A tryptophan with arginines close by marks the binding site on this target, an MftR C-terminal domain-containing protein from Streptomycetaceae. Facing it is a 73-residue minibinder that uses two helices to make contact.

Target sequence: MTRTSSRAWAARNPSAKLASRPAGEPPSTALLRTVLVPLTTCGAHSEKALPLVRLILRTPALHARFLERQAQWREGLSTELARRLGLDPAADLYPHLAAGMALTAFDTVLWRWSESEAGDDPTELAEQAFAVIGTSLDTVG

Starting binder sequence: EEKLDERLRKMKKLIEMFREMMKDLREDIKKNPDDGDDGDFLFFIYYFFGDLYKELKKQYKKLKKKKRKERKQ

Computed backbone of the complex, before any changes:
């Protein structure tokens, strides 16, 4: 299938970045590197991305679509965390919980970045957010 | 004043901005064709903006239709 719809969408989930991280890497580091992809994309295109992100976050219909995509992302991250750590997603709470914490940090960073006027560096914000939750993410239960 | 006109102008401008952002993302994807994990994530972002673009165009058409029905002039 050369059409991008199947490759990018069908059963696809954007967890591939997490899957590529070194196996022994702490979850906090691996998840930070994963959420940095969309954040650095926003930063690289900040002149165009900033007003669009503001619109998405502040327009209920668009925000709802954004949340739907986050739920897809969370499911993929949870599945990959379970695979990486040898956990059972049906029995262990950690994979879905850790994925949720990472996306809460991502959402917090995105919201804070959207309020900046000078184009604050979203990378630095993400590092700060993950410093707050890192110990929890690395306490695999 | 012209609240509907203002909203329509803002929406049209935003639709154009989404289109331009999608163009930039497509160029990023071309630079890193099938660049593994990053490439797949860029496609996810591209199609996410595409879905929003389609939704915004739908809302724009609805608002134009509403303006015609509620003509002040």
């Amino acid at each position: 299938m050369t059409r991008t719809s199947s490759r990018a969408w069908a059963a696809r989930n954007p967890s591939a970045k997490l899957a590529s991280r070194p196996a022994g890497e702490p979850p906090s580091t691996a998840l930070l590197r994963t959420v940095l992809v969309p954040l650095t994309t926003c930063g690289a295109h900040s002149e165009k991305a900033l007003p669009l992100v503001r619109l998405i976050l502040r327009t209920p219909a668009l925000h709802a679509r954004f949340l739907e995509r986050q739920a897809q992302w969370r499911e993929g991250l949870s599945t990959e965390l379970a695979r990486r750590l040898g956990l059972d997603p049906a029995a262990d709470l950690y994979p879905h919980l850790a994925a949720g914490m990472a996306l809460t940090a991502f959402d917090t960073v995105l919201w804070r970045w959207s309020e900046s006027e000078a184009g604050d560096d979203p990378t630095e914000l993400a590092e700060q957010a993950f410093a707050v939750i890192g110990t929890s993410l690395d306490t695999v239960g | 004043e012209e609240k509907l006109d203002e909203r329509l102008r803002k929406m049209k401008k935003l639709i154009e901005m989404f289109r331009e952002m999608m163009k930039d993302l497509r160029e990023d994807i071309k630079k890193n064709p099938d660049d593994g994990d990053d490439g797949d994530f860029l496609f996810f972002i591209y199609y996410f903006f595409g879905d929003l673009y389609k939704e915004l165009k739908k809302q724009y058409k609805k608002l134009k239709k509403k303006k015609r029905k509620e003509r002040k002039q």

All structures and binding changes here come from computer modelling, not from measurement. Each round mutates the best design so far, called the reference, and is judged against it. At the outset, the binder's first helix lies along target H45, K48 and a patch of leucines, while its second runs past target V37, W73 and R69.

## Round 1: D28P

Scoring of D28P against the target places its predicted binding below the reference. Binder D28, in the first helix, hydrogen-bonds to target H45. Proline cannot make that side-chain bond and tends to disrupt helices. Either could matter, but the mutant cannot be placed reliably on the target. The starting design remains the reference.

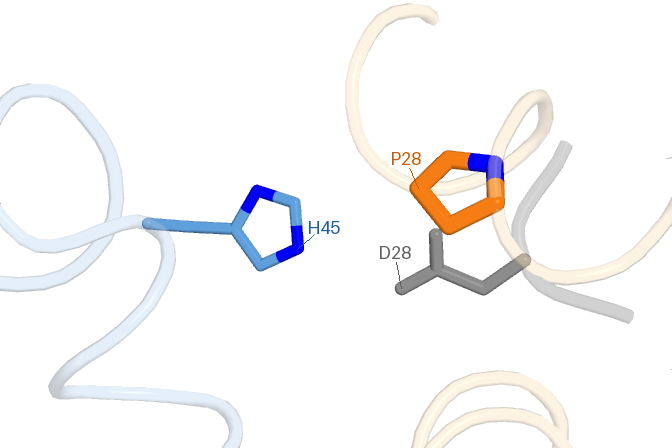
D28P beside target H45, with the old side chain in gray, the new one in orange and target residues in blue. Throughout, dashed lines are the polar contacts of just the one model drawn; the description keeps to bonds found in a majority of the models.

## Round 2: F41D

Assuming the binder acquires F41D, the complex is predicted to be more stable. In the second helix, binder F41 rests against target P14, V37, P38 and W73. The aspartate keeps only V37 of these but forms a salt bridge with target K17, which binder D38 gives up. The binder also shifts, bringing its F18 against target L62, so the gain may reflect both charge pairing and a new fit. F41D is carried forward.

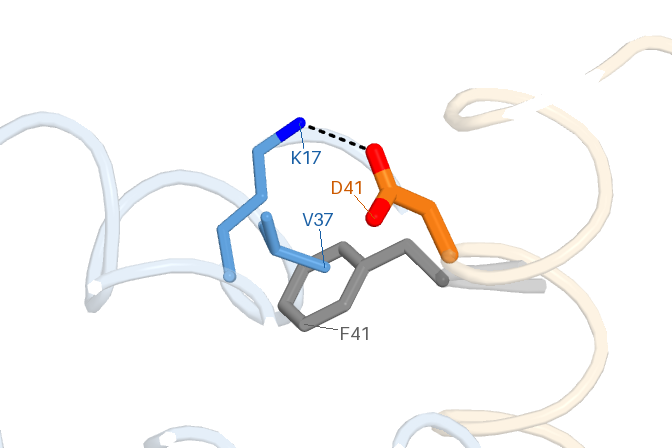
F41D with target K17 and V37, the old binder superimposed on the new pose.

## Round 3: D35L, D51N and L56M

Following D35L, D51N and L56M, the modelled complex shows impaired binding. Binder D51, in the second helix, forms salt bridges with target R65 and R69, whereas neutral asparagine only grazes R69. Binder M56 gains packing on target L62, and loop position 35 loses its faint contact with target R7. The lost charge pairing is a plausible cause, but the mutations come together and the binder moves. All three are discarded.

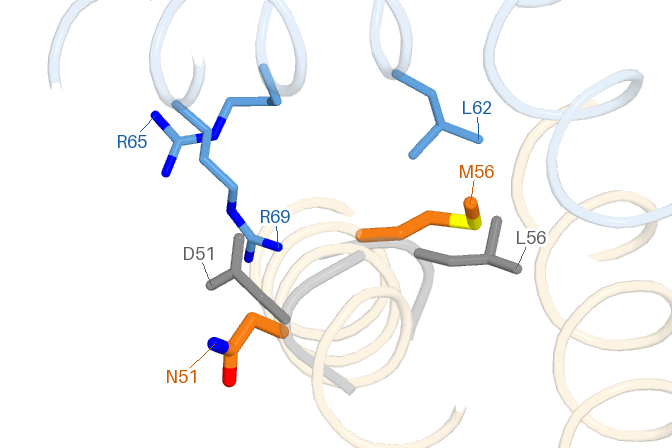
D51N and L56M with target L62, R65 and R69.

## Round 4: F18M

F18M in the binder is predicted to weaken binding. From the first helix, the phenylalanine covers target L52, I56 and L62, while methionine reaches only L52 and I56. A broad, rigid ring probably fills this nonpolar patch better than a flexible chain. F18 stays.

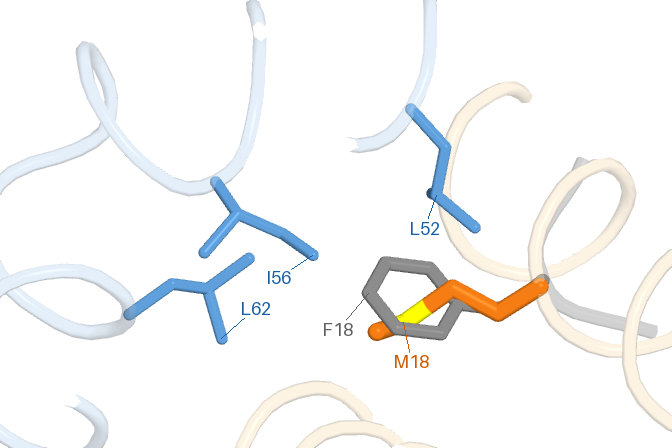
F18M with target L52, I56 and L62.

## Round 5: M17L and F49W

If you make M17L and F49W, predicted binding goes up. Binder L17 keeps target P51 and L52 and trades L55 for K48. Binder F49 lies against target L52 and I56; tryptophan retains I56, reaches V53 and T41, and hydrogen-bonds to T41. Its ring NH suits a nonpolar pocket with a hydroxyl at the edge, though the gain belongs to the pair. Both enter the reference.

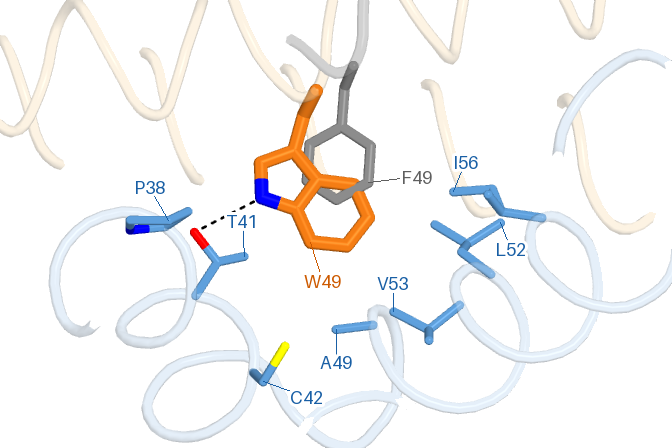
F49W among target T41, L52, V53 and I56.

## Round 6: D24L, W49T and L52W

In terms of predicted binding, D24L with W49T and L52W is a step backward. Binder L24 still touches target H45 but cannot form the salt bridge with K48. Binder T49 loses the tryptophan's hold on target T41, V53 and I56, while binder W52 exchanges target R65 for R69. The vacated pocket and lost salt bridge could each contribute. The reference is unchanged.

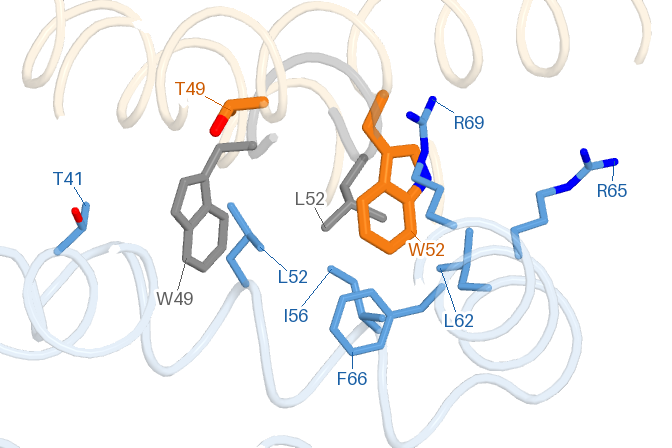
L52W and W49T with target T41, I56, R65, F66 and R69.

## Round 7: F48Y

Scoring of F48Y places its predicted binding far below the reference. Binder F48, in the second helix, nestles against target F66 and W73. Tyrosine leaves both and lies against R69 instead, which suggests that a ring lengthened by a hydroxyl no longer fits here. The mutation is dropped.

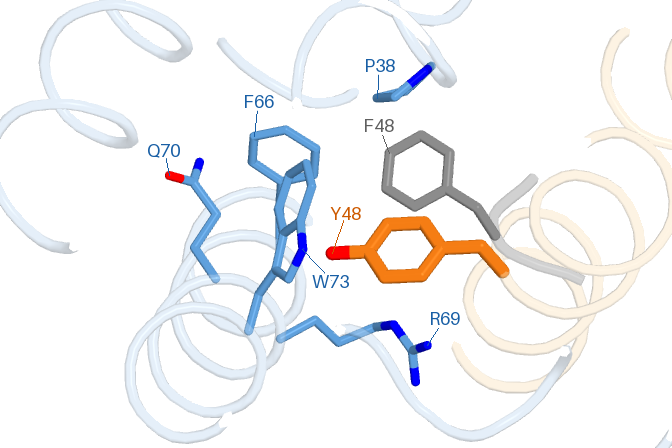
F48Y with target F66, R69 and W73.

## Round 8: F48N

With F48N, the complex is expected to be more stable. Asparagine gives up target F66, stays against W73 and hydrogen-bonds to both R69 and W73. Polarity alone cannot be the reason, given the tyrosine result; a short side chain seems to put its polar atoms where these partners can use them. F48N is kept, although binder W49 loses its hydrogen bond to target T41 in this model.

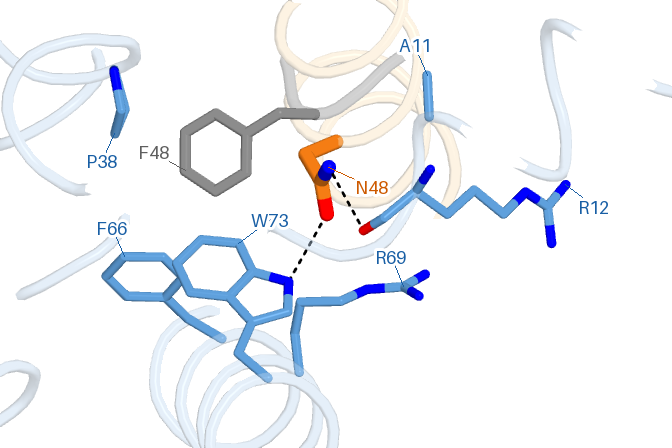
F48N with target F66, R69 and W73.

## Round 9: I45L

Following I45L, the modelled complex shows weaker binding. Binder I45, in the second helix, sits against target V37 and T41. Leucine keeps both and adds P38, so the contacts do not explain the decline. I45 is retained.

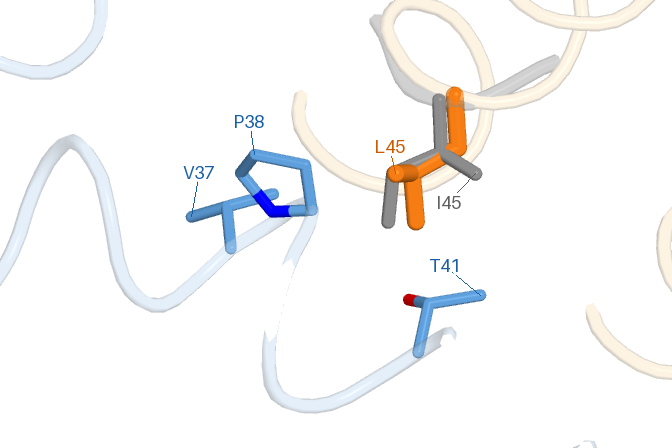
I45L with target V37, P38 and T41.

## Round 10: D37Q, D41V and W49Y

D37Q, D41V and W49Y together are predicted to weaken binding greatly. In the reference, binder D37 only brushes target S20, but binder D41 pairs with target K17, and binder W49 lies against target A49, L52 and V53. Valine removes a charge and tyrosine offers a smaller ring. The mutant has no trustworthy placement, and no single mutation can be blamed. None is kept.

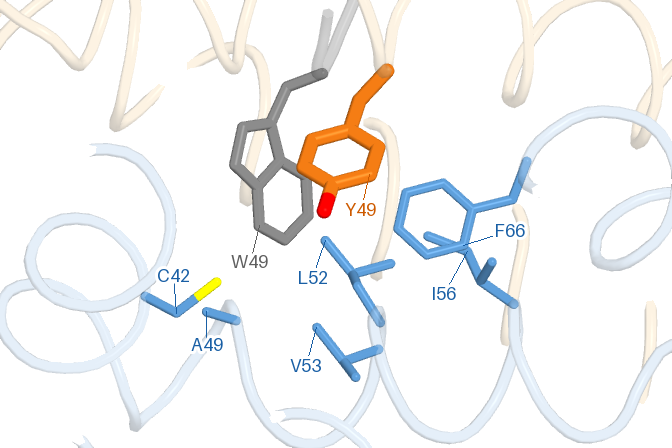
W49Y with target A49, L52 and V53.

## Round 11: D5K

If you make D5K, predicted binding stays about where it is. Neither side chain at this early position in the first helix makes lasting contact with the target, which probably explains why reversing the charge matters so little. D5 stays.

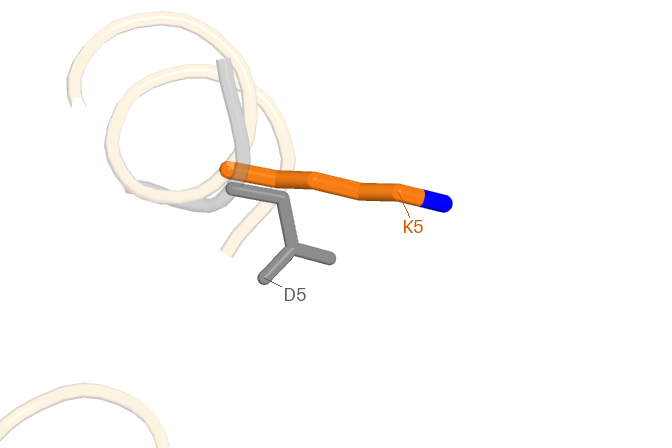
D5K, with no target residue near enough to be drawn.

## Round 12: I45N

In terms of predicted binding, I45N is neither a clear gain nor a clear loss. Asparagine preserves the packing on target V37 and T41 and adds hydrogen bonds to T41 and the V37 backbone. These may only repay the cost of taking an amide out of water. The reference keeps I45.

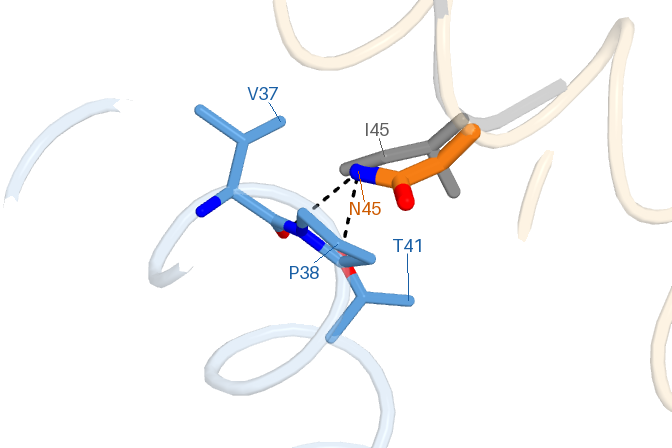
I45N with target V37, P38 and T41.

## Round 13: I45V

Scoring of I45V puts its predicted binding roughly level with the reference. Valine touches target V37 and T41 just as isoleucine does, so the extra carbon appears dispensable. Since asparagine is also tolerated and leucine does worse, shape may matter more here than hydrophobicity. I45V is not adopted.

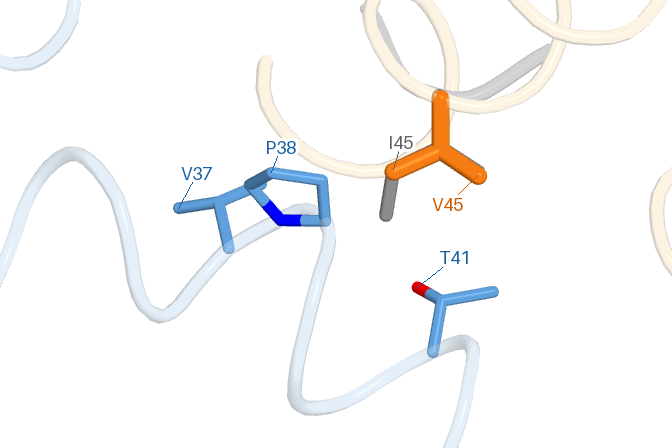
I45V with target V37, P38 and T41.

## Round 14: E20K

Assuming the binder acquires E20K, the complex is expected to be about as stable as before. Both side chains lean on target K48 from the first helix, and the glutamate has no salt bridge to lose. The contact seems insensitive to charge. E20 remains.

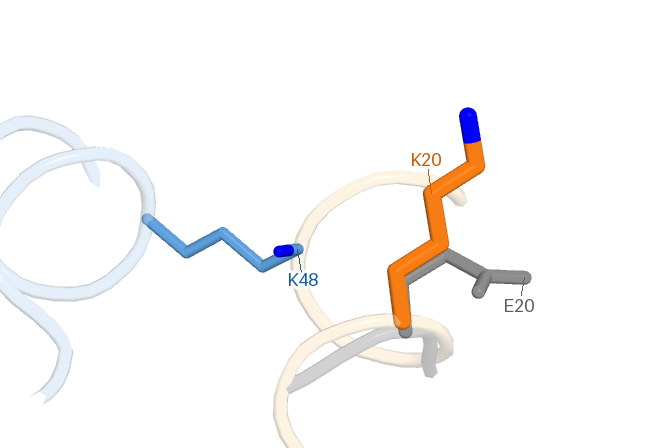
E20K beside target K48.

## Round 15: M21L

Following M21L, the modelled complex shows essentially unchanged binding. Leucine keeps the methionine's contacts with target H45, K48 and L52 and adds T41, while binder W49 regains its hydrogen bond to T41. These additions bring no clear benefit, and either nonpolar side chain seems adequate. M21 is retained.

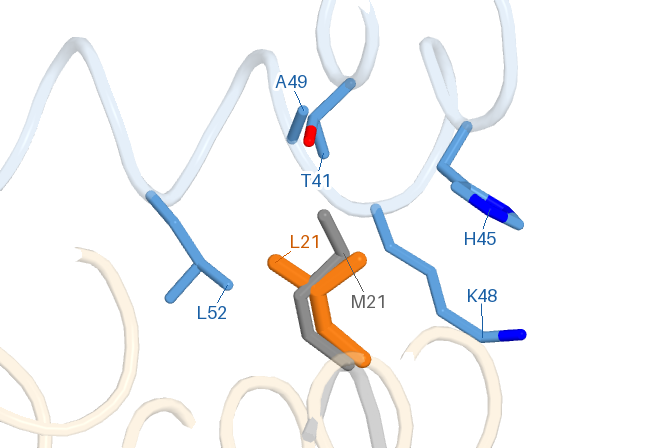
M21L with target T41, H45, K48 and L52.

## Round 16: L14Y, L52S and E55Q

L14Y, L52S and E55Q in the binder are predicted to strengthen binding. In the first helix, binder Y14 keeps target L55 and extends to P51. In the second, binder S52 gives up the leucine's packing on target R65 and F66, keeps I56 and hydrogen-bonds to R69. Binder Q55 lies against target L62 and R65, as the glutamate does. Wider ring coverage and another polar partner for R69 may both help, but their effects cannot be separated. All three are carried forward.

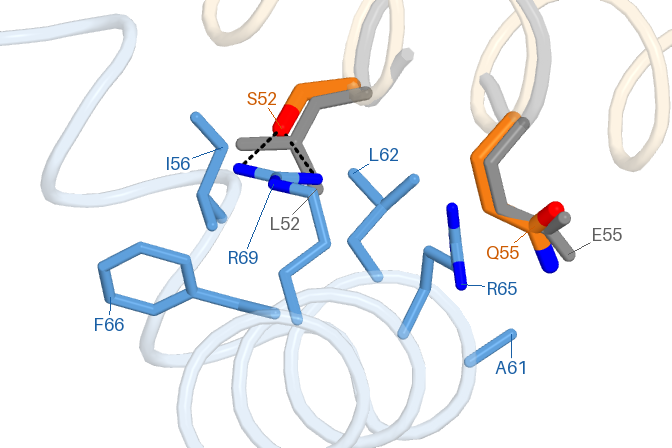
L52S and E55Q with target I56, L62, R65, F66 and R69.

## Round 17: D35Y

If you make D35Y, predicted binding hardly moves. Binder D35, in the loop, hydrogen-bonds through its backbone to target R7, which the tyrosine only skims. This peripheral contact seems to contribute little, and D35 stays.

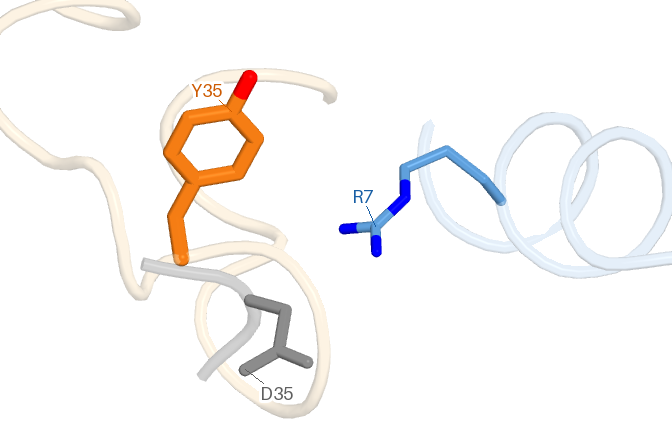
D35Y beside target R7.

## What the target asks of a binder

The best design is the round 16 reference, carrying L14Y, M17L, F41D, F48N, F49W, L52S and E55Q. Its interface is modelled with confidence, and its predicted binding is far better than the starting design's.

Final binder sequence: EEKLDERLRKMKKYIELFREMMKDLREDIKKNPDDGDDGDDLFFIYYNWGDSYKQLKKQYKKLKKKKRKERKQ

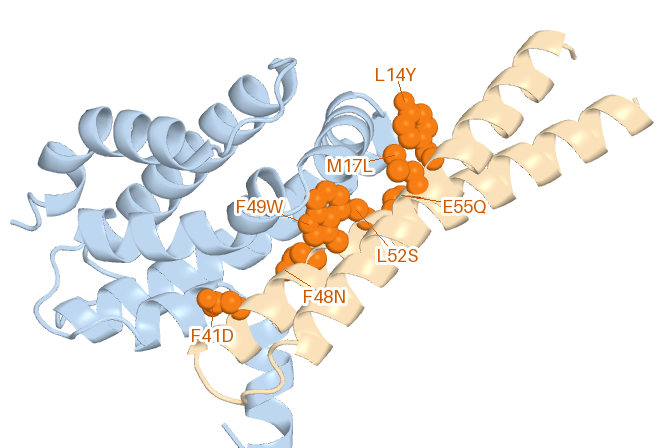
The final complex, with the target in pale blue, the binder in pale orange and side chains that differ from the start as orange spheres.

The predictions favor a nonpolar core flanked by well-placed polar groups. Binder Y14, L17, F18 and M21 cover the surface around target P51, L52, L55 and I56, with a ring preferred to methionine at 18. Binder W49 fills the pocket beside target T41 and V53, and binder F44, never mutated, spans target P14, P38 and W73.

Near target R69 and W73, the predictions favor short polar side chains: asparagine at binder position 48 and, as part of a combined change, serine at 52. Binder aspartates 24, 41 and 51 pair with target K48, K17 and the R65/R69 pair, respectively.

The models argue against proline at binder position 28, leucine at 45 and especially tyrosine at 48. They also disfavor combinations that remove those aspartates or replace W49, although the individual costs are unknown.